The target was a transthyretin/hydroxyisourate hydrolase domain-containing protein, and the sequence used may cover just one domain of it. The site lay mostly on its β-strands, with a few loop residues and a little helix also involved. The binder was a nanobody (VHH) of 114 residues. All the structures and binding effects described here were predicted by computation, and none was measured.

Target sequence: MKLVVSVMDGTNGQPADGLSVRLEQFGLDGWRRIWKGITGEDGRSGCAVSPGEIDGFSRLTLETDRYFATLGLRPFYSHITVELSGGEPHDRQELSVVLTPHGYVVCGAG

Starting nanobody: QVQLVESGGGLVQVGGSLRLSCVVSGSTFSYSDVGWYRQAPGKRREMVADIDIDGDPYYAGSVKGRFTISRDNAKKTSYLQMNNVKPEDTGVYYCRLFSFDEYWGQGTQVTVSS

Structure prediction before any mutation:
Amino acid sequence: MKLVVSVMDGTNGQPADGLSVRLEQFGLDGWRRIWKGITGEDGRSGCAVSPGEIDGFSRLTLETDRYFATLGLRPFYSHITVELSGGEPHDRQELSVVLTPHGYVVCGAG
Amino acid sequence: QVQLVESGGGLVQVGGSLRLSCVVSGSTFSYSDVGWYRQAPGKRREMVADIDIDGDPYYAGSVKGRFTISRDNAKKTSYLQMNNVKPEDTGVYYCRLFSFDEYWGQGTQVTVSS
């Protein structure tokens, strides 16, 4: 299974380059990091995940406050966390995100 | 294009130490987490340790306190320091790059002898 996040900066219509993201899995000792990444010039980050590495509750967090701070902007929210459904698509999953300091849209595709 | 090459495996006595290296080429190493996995004969491949892009490590319970993972982004290399090794540490050790595609090394054999 492959998870890809594509992020557009809605204030300028450009890919959000340099946005930190992390994927976490809920376990016995709380949330465990599966991977972290930084979006590139195309606004994308992602990871191929082996079967069984994501089982049950997982969440994806976008570190939006740091991103907007590097642009000199003050966001309304500190970060975005998307809780992903359990179950296991054997193909890739993709989240498309459009960000502004005061709002965001998250759409799944796959 | 992306290649991972493990080295440093071999024979080590129980209670001894061994240092594995994983050199990565063909990628932006600093943008990806790195992990070490192992597989003993007849067993499933299991996670040993990983280290994220911020240098924060995570360890399987069976190796915590004995193994140390690190990374050197300038050299595009991850290290796995294995201390106080046990017979159950025997296996083929693989490094993994957490990237868009699944990238693995070919593995390096570690054999713990009594």

Residues are numbered sequentially along each chain, without an antibody numbering scheme. In the starting model, the nanobody's CDR1 and aspartate-rich CDR2 faced the target strand running from R32 to I38. CDR3 lay along target R44 to S50 and reached across to target K2 and V4, while framework residue Y37 hydrogen bonded to target E53.

It was F98Y/S99L that was evaluated first, and the resulting nanobody was predicted to bind far more loosely than the starting design. In CDR3, F98 had rested against target W35 and C47, and the backbone of S99 had hydrogen bonded to that of target A48. With a hydroxyl added to the ring and a much larger side chain next door, the nanobody could no longer be placed reliably. Crowding was a plausible cause, though it could not be assigned to either edit. The starting design was retained.

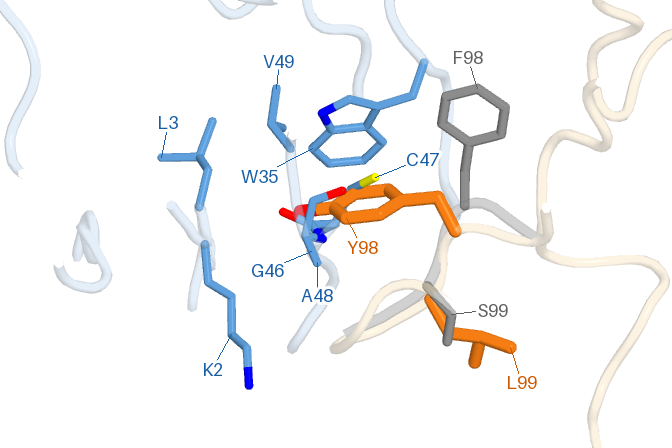
F98Y/S99L laid onto the earlier design's pose, with old side chains in gray, new ones in orange, and target residues including W35, C47 and A48 in blue. Each close-up shows one of several predicted models, with close polar atoms joined by dashes; the discussion ignores those that don't recur across predictions.

The interaction between the target and the Y58Q variant was predicted to benefit. The CDR2 tyrosine had leaned on target R32 and hydrogen bonded to it, whereas glutamine lay against target R33 and bonded to its backbone. Elsewhere, binder D50 lost its salt bridge to target R32, and binder D33 its packing against target W35. A flexible amide able to reach the strand's main chain seemed to be worth more than those contacts. Y58Q was carried forward.

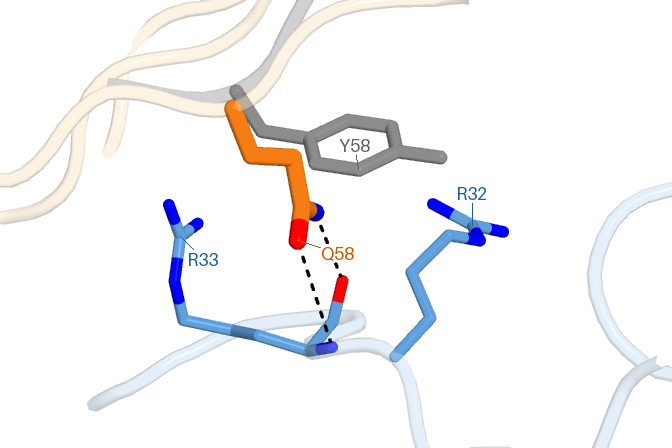
Y58Q beside target R32 and R33.

Variant S99T, assessed against the target, showed a predicted loss in affinity relative to the best design so far. Threonine kept the main-chain hydrogen bond from CDR3 to target A48, and binder D33 even regained its contact with target W35. The contacts did not explain why an extra methyl group should cost anything here. Serine stayed in place.

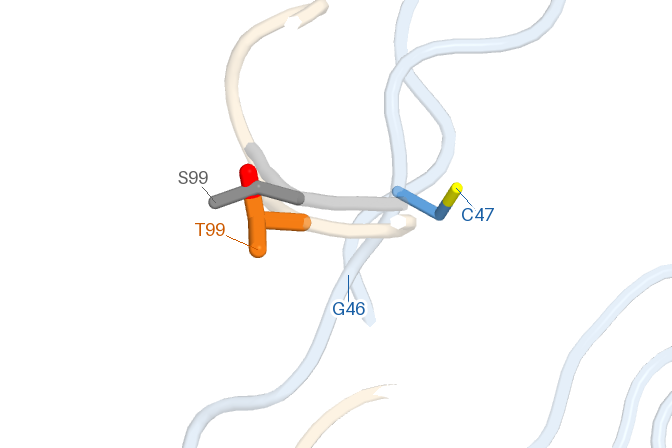
S99T with target G46 and C47.

When D101F was evaluated, the result was a looser predicted binder than the best design so far. The CDR3 aspartate had formed a salt bridge with target K2, while phenylalanine only grazed target K2 and A48. A charge pair had apparently been exchanged for a ring with little surface to bury itself against, and the edit was dropped.

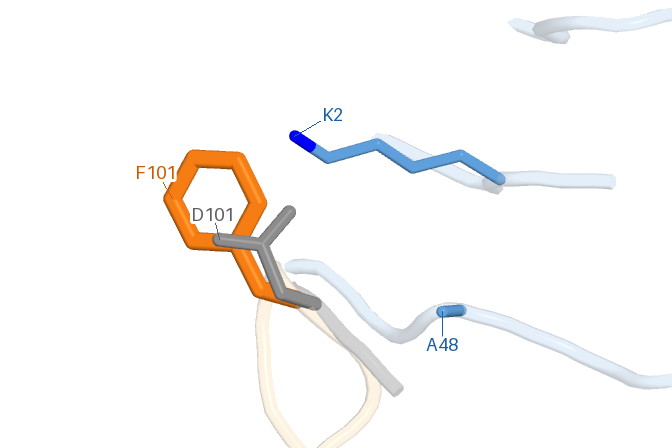
D101F near target K2 and A48.

The modelled interaction between the target and the D50I variant suffered badly. In the best design so far, this CDR2 aspartate paired with target R33, but isoleucine made no lasting contact with the target. Renewed packing between binder D33 and target W35 did not compensate. The likely problem was that the arginine had lost a countercharge and been offered only hydrocarbon in return. The aspartate was kept.

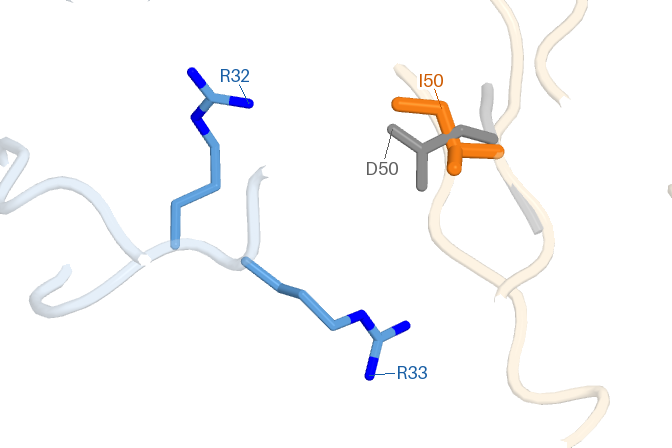
D50I with target R32 and R33.

Variant D33L/D101Y gave a large loss in computed affinity and was set aside. In CDR1, D33 had lain against target K36 and hydrogen bonded to its backbone, while binder D101 had paired with target K2. After the edits there was no trustworthy model of the complex to inspect. Since a similar aromatic residue at binder position 101 had been less damaging alone, I suspected that leucine, whose side chain cannot hydrogen bond, added to the harm. This variant did not separate the two effects.

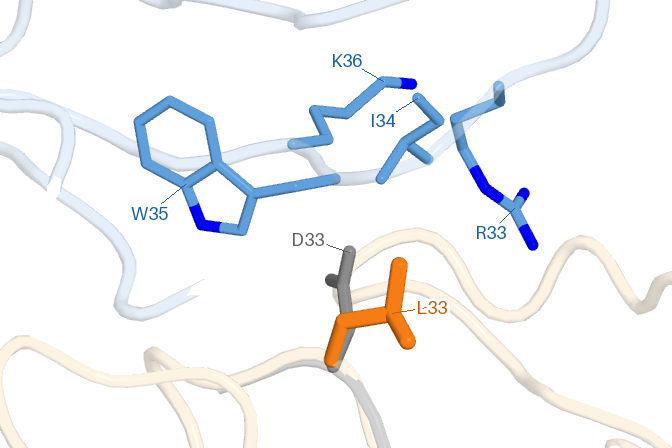
The D33L edit alongside target R33, I34, W35 and K36.

With I53P under evaluation, the nanobody was predicted to bind about as tightly as the best design so far. Proline took over the CDR2 isoleucine's packing against target K36 and I38, so a compact ring seemed an adequate substitute for the branched chain. In CDR1, Y31 gained packing and a main-chain hydrogen bond with target I38, and D33 touched target W35 again. These additions brought no clear net advantage, and isoleucine remained.

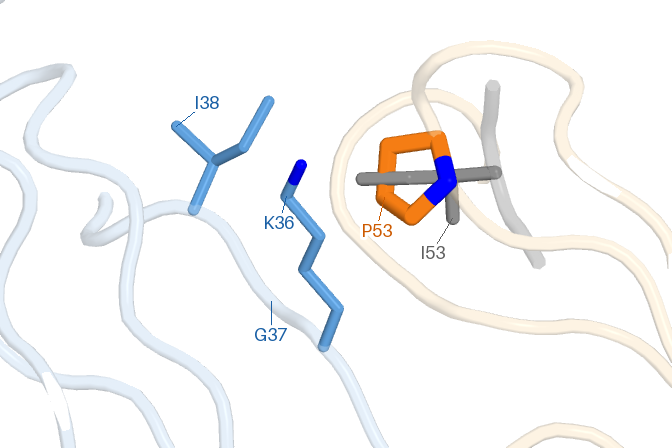
I53P against target K36, G37 and I38.

The interaction of the D50Y variant with the target was predicted to be much weaker. Tyrosine removed the CDR2 charge that had paired with target R33, and no dependable binding arrangement emerged. Its hydroxyl was apparently no substitute for a carboxylate, and the ring may also have been hard to accommodate. Taken with D50I, this pointed to the missing salt bridge as the shared defect. The best design so far was unchanged.

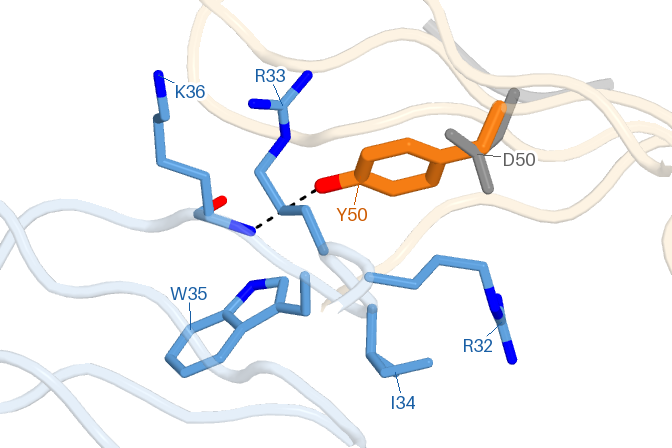
D50Y with the target strand from R32 to K36.

Variant R96V showed a steep drop in predicted affinity and was discarded. At the base of CDR3, the arginine had both hydrogen bonded to the backbone of target A48 and formed a salt bridge with target E53. Valine has neither the reach nor the polar groups for those jobs, and the variant could not be positioned on the target with any confidence. The arginine probably helped anchor this side of the interface.

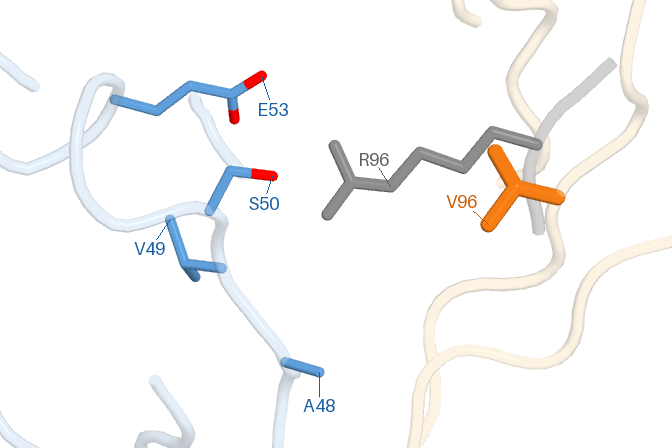
R96V near target A48, V49, S50 and E53.

It was D33Q that was evaluated next, and the resulting nanobody was predicted to bind far more tightly than the best design so far. The CDR1 aspartate had contacted only target K36. Glutamine kept a hydrogen bond to that residue's backbone, added one to the backbone of target I34, and shifted its packing to target W35. Its longer side chain ends in an amide that can both donate and accept hydrogen bonds, which probably suited the exposed strand backbone better than a carboxylate or a leucine did. Nearby, binder Y31 settled against target I38 and binder D54 gained a salt bridge to target R66, although binder D52 lost its bridge to target K36. D33Q joined Y58Q in the design carried forward.

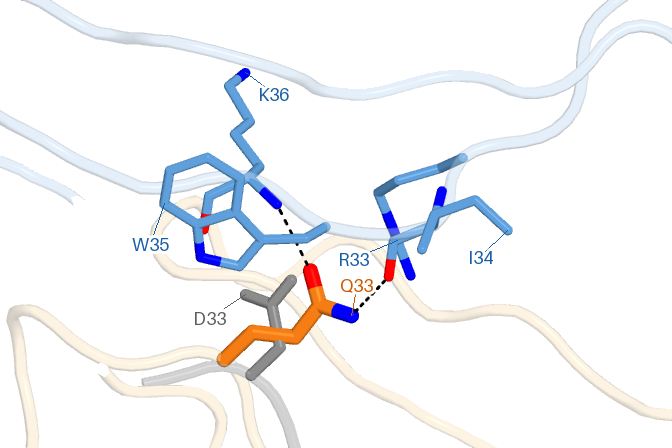
D33Q alongside target R33, I34, W35 and K36.

The computed interaction between the target and the F100P variant suffered heavily. The CDR3 phenylalanine had spread over target V4, R44, S45 and G46. Proline no longer reached G46, and the nanobody shifted on the target. Binder Q33 gave up its bonds to the backbone of target I34 and K36 and moved to target C47 and A48, while binder Y37 lost its bond to target E53. Removing the aromatic ring, constraining the loop, or both had thus apparently disturbed contacts well beyond CDR3. The edit was not kept.

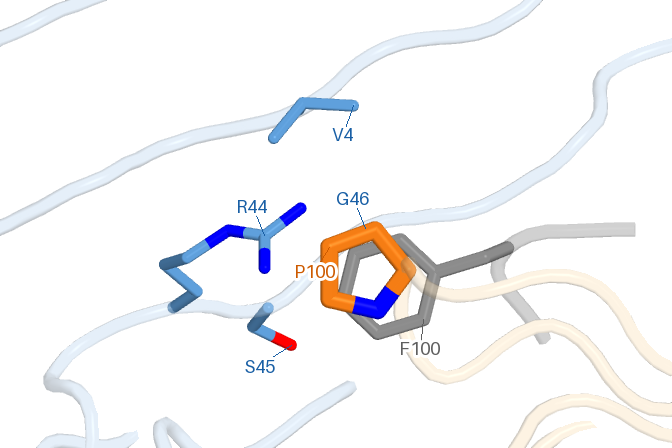
F100P with target V4, R44, S45 and G46.

Variant T28I/F100P came out with lower predicted affinity than the best design so far, which stood. Neither threonine nor isoleucine at CDR1 position 28 held a contact with the target. Proline again missed target G46, and the nanobody again shifted, with the same losses at its Q33 and Y37. The penalty was milder than for F100P alone, for reasons the contacts did not reveal.

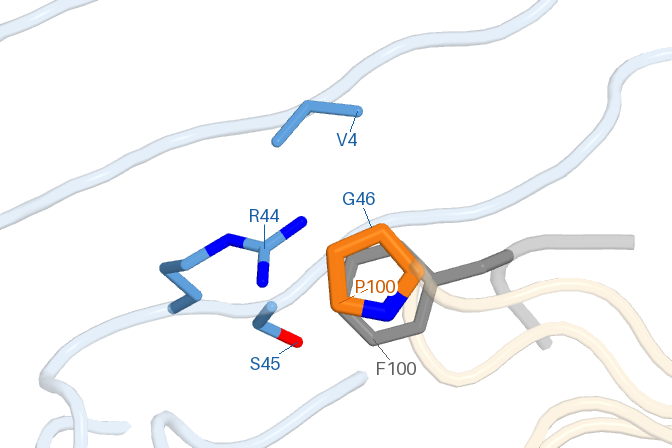
The F100P edit of T28I/F100P, with target V4, R44, S45 and G46.

Evaluating F100P/E102D gave a nanobody expected to bind much more loosely than the best design so far. In CDR3, E102 had hydrogen bonded to target S50 while sitting close to the like charge of target E53. The shorter aspartate paired with target K2 instead. That looked like a sensible electrostatic exchange, but it came with the displacement and lost hydrogen bonds seen in every variant containing F100P. Neither edit was retained.

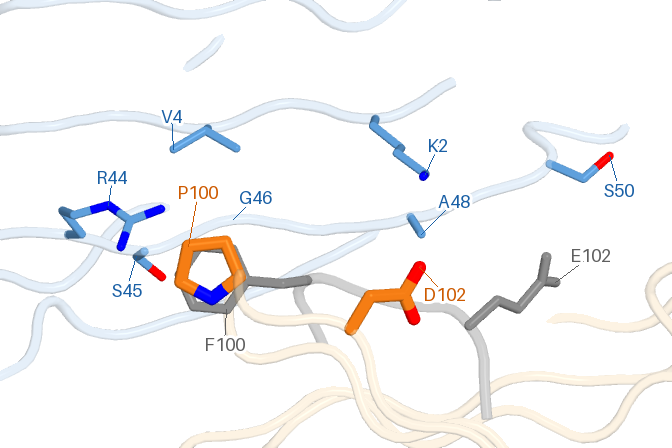
F100P/E102D among target residues including K2, V4, R44 and S50.

The interaction between the target and the D52Q/P57E variant was predicted to weaken greatly. In CDR2, D52 had lain against target R33 and K36 and formed a salt bridge with the arginine, whereas glutamine engaged only K36, through packing and a bond to its backbone. Binder position 57 merely brushed target R33 both before and after. Binder D56 gained salt bridges to target R33 and K36, but binder Y31, I53 and D54 lost contacts with target I38, K36 and R66, respectively. Either the lost charge at 52 or a loop loosened by removal of its proline could have been responsible, and both edits were dropped.

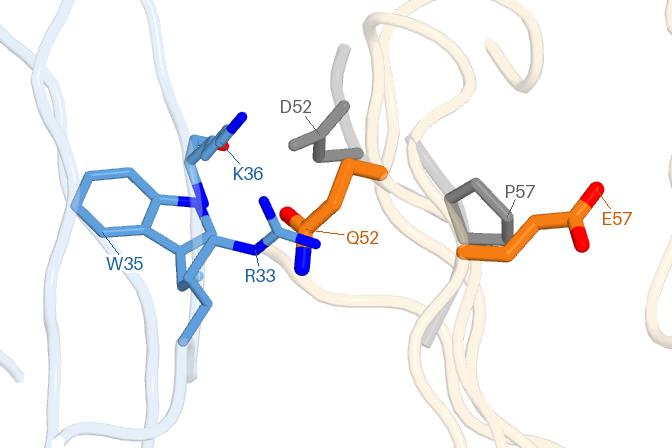
D52Q/P57E with target R33, W35 and K36.

Variant S99V registered a loss in modelled affinity and was not adopted. The main-chain hydrogen bond to target A48 survived, but the neighbouring binder residue F98 lost its contact with target C47. Valine, like threonine, branches at the β-carbon, and that bulk may have been awkward for CDR3 in the designs tested up to this point.

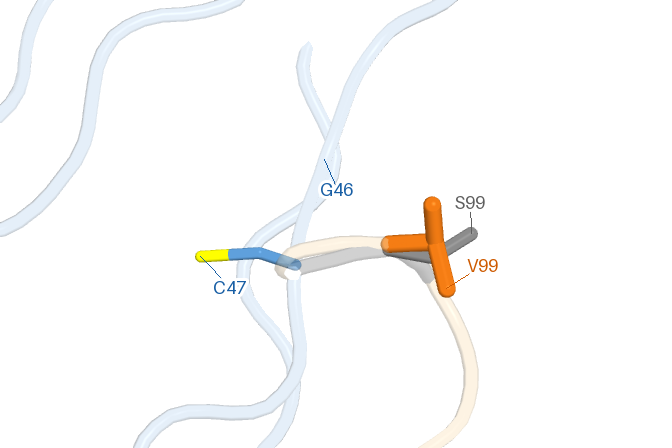
S99V with target G46 and C47.

When D50W was evaluated, the nanobody was predicted to be a far looser binder than the best design so far. Tryptophan did find a surface, lying against target R32, I34 and E53, but the salt bridge to target R33 was gone. Binder D52 also lost its packing on that arginine, binder D56 its backbone hydrogen bond to it, and binder D54 its bridge to target R66. Isoleucine, tyrosine and tryptophan had now all fared poorly here, suggesting that a small acidic side chain mattered more than added contact area. D50 stayed.

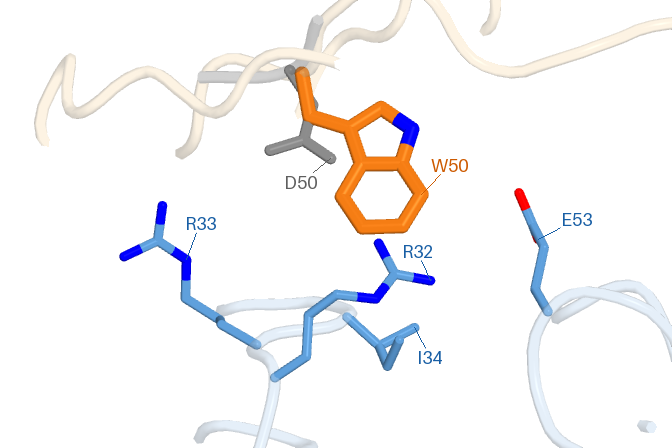
D50W near target R32, R33, I34 and E53.

The interaction between the target and the I53P/S99T variant was predicted to improve on that of the best design so far. In CDR2, proline kept the packing against target K36 and I38 but not G37, and in CDR3, threonine preserved the main-chain bond to target A48. The visible gain was at binder Y31, which formed a backbone-to-backbone hydrogen bond with target I38 and extended over target T39 and G40. Tried singly before D33Q was present, I53P had been neutral and S99T unfavorable. The benefit could therefore have depended on their combination or on the glutamine, and neither edit could claim it alone. Both were carried forward.

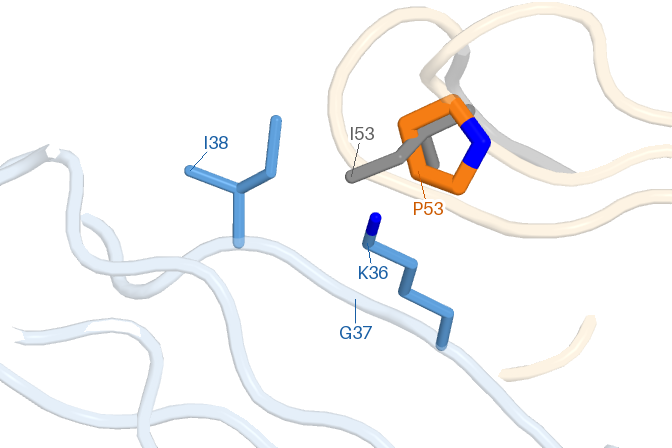
The I53P edit of I53P/S99T, against target K36, G37 and I38.

Variant D54L/F100S showed a predicted loss in affinity against the best design so far. In CDR2, D54 had formed salt bridges with target K36 and R66 despite the nearby negative charge of target E63, and leucine scarcely reached either partner. In CDR3, serine kept contact with target G46 and added a main-chain hydrogen bond there, but gave up the ring's packing on target V4, R44 and S45. Binder D56 gained a salt bridge to target R33. Each edit removed plausibly useful contacts, so the loss could not be apportioned, and neither was kept.

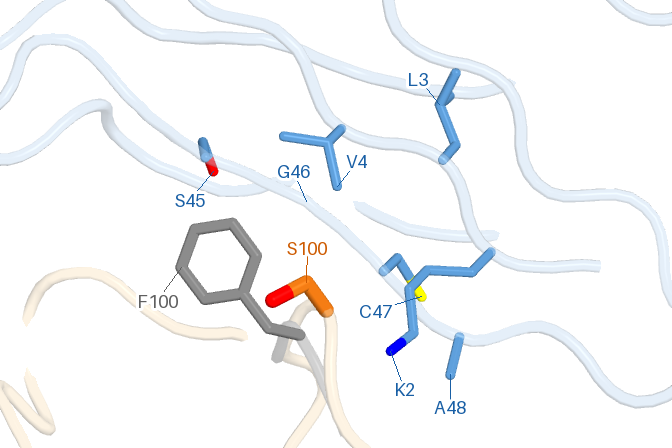
The F100S edit, with target residues including V4, S45 and G46.

The best design overall was D33Q/I53P/Y58Q/S99T. It was predicted to bind far better than the starting nanobody, and its interface was modelled with confidence.

Final nanobody: QVQLVESGGGLVQVGGSLRLSCVVSGSTFSYSQVGWYRQAPGKRREMVADIDPDGDPQYAGSVKGRFTISRDNAKKTSYLQMNNVKPEDTGVYYCRLFTFDEYWGQGTQVTVSS

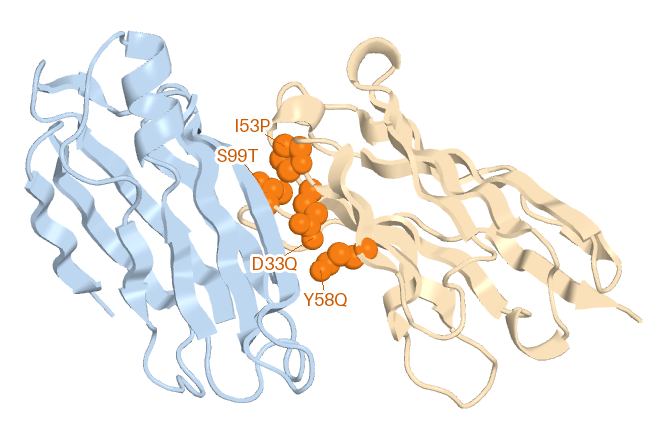
The whole final complex, with the target in pale blue, the nanobody in pale orange, and the side chains that differ from the start as orange spheres.

The predictions favored a binder that hydrogen bonded to the exposed backbone of the target's strands and matched the charges around them. Along target R33 to K36, that meant glutamine at binder positions 33 and 58, with 33 giving the larger gain. It also meant aspartate at binder position 50 opposite target R33 and, on the weaker evidence of paired edits, at 52 and 54 opposite target R33, K36 and R66. In CDR3, the models preferred arginine at 96 for target A48 and E53, aspartate at 101 for target K2, and phenylalanine at 100 over target V4 and R44 to G46. Binder F98 covered target W35 and C47, though it was never changed alone. Proline at binder position 53 and threonine at 99 helped only when introduced together into a design carrying Q33, where binder Y31 lay along target I38 to G40.

The predictions argued against trading the binder's salt bridges for hydrophobic or aromatic bulk, above all at positions 50 and 96. They also disfavored proline at 100, which was always accompanied by a shift of the nanobody on its target, and enlarging position 99 as a lone edit.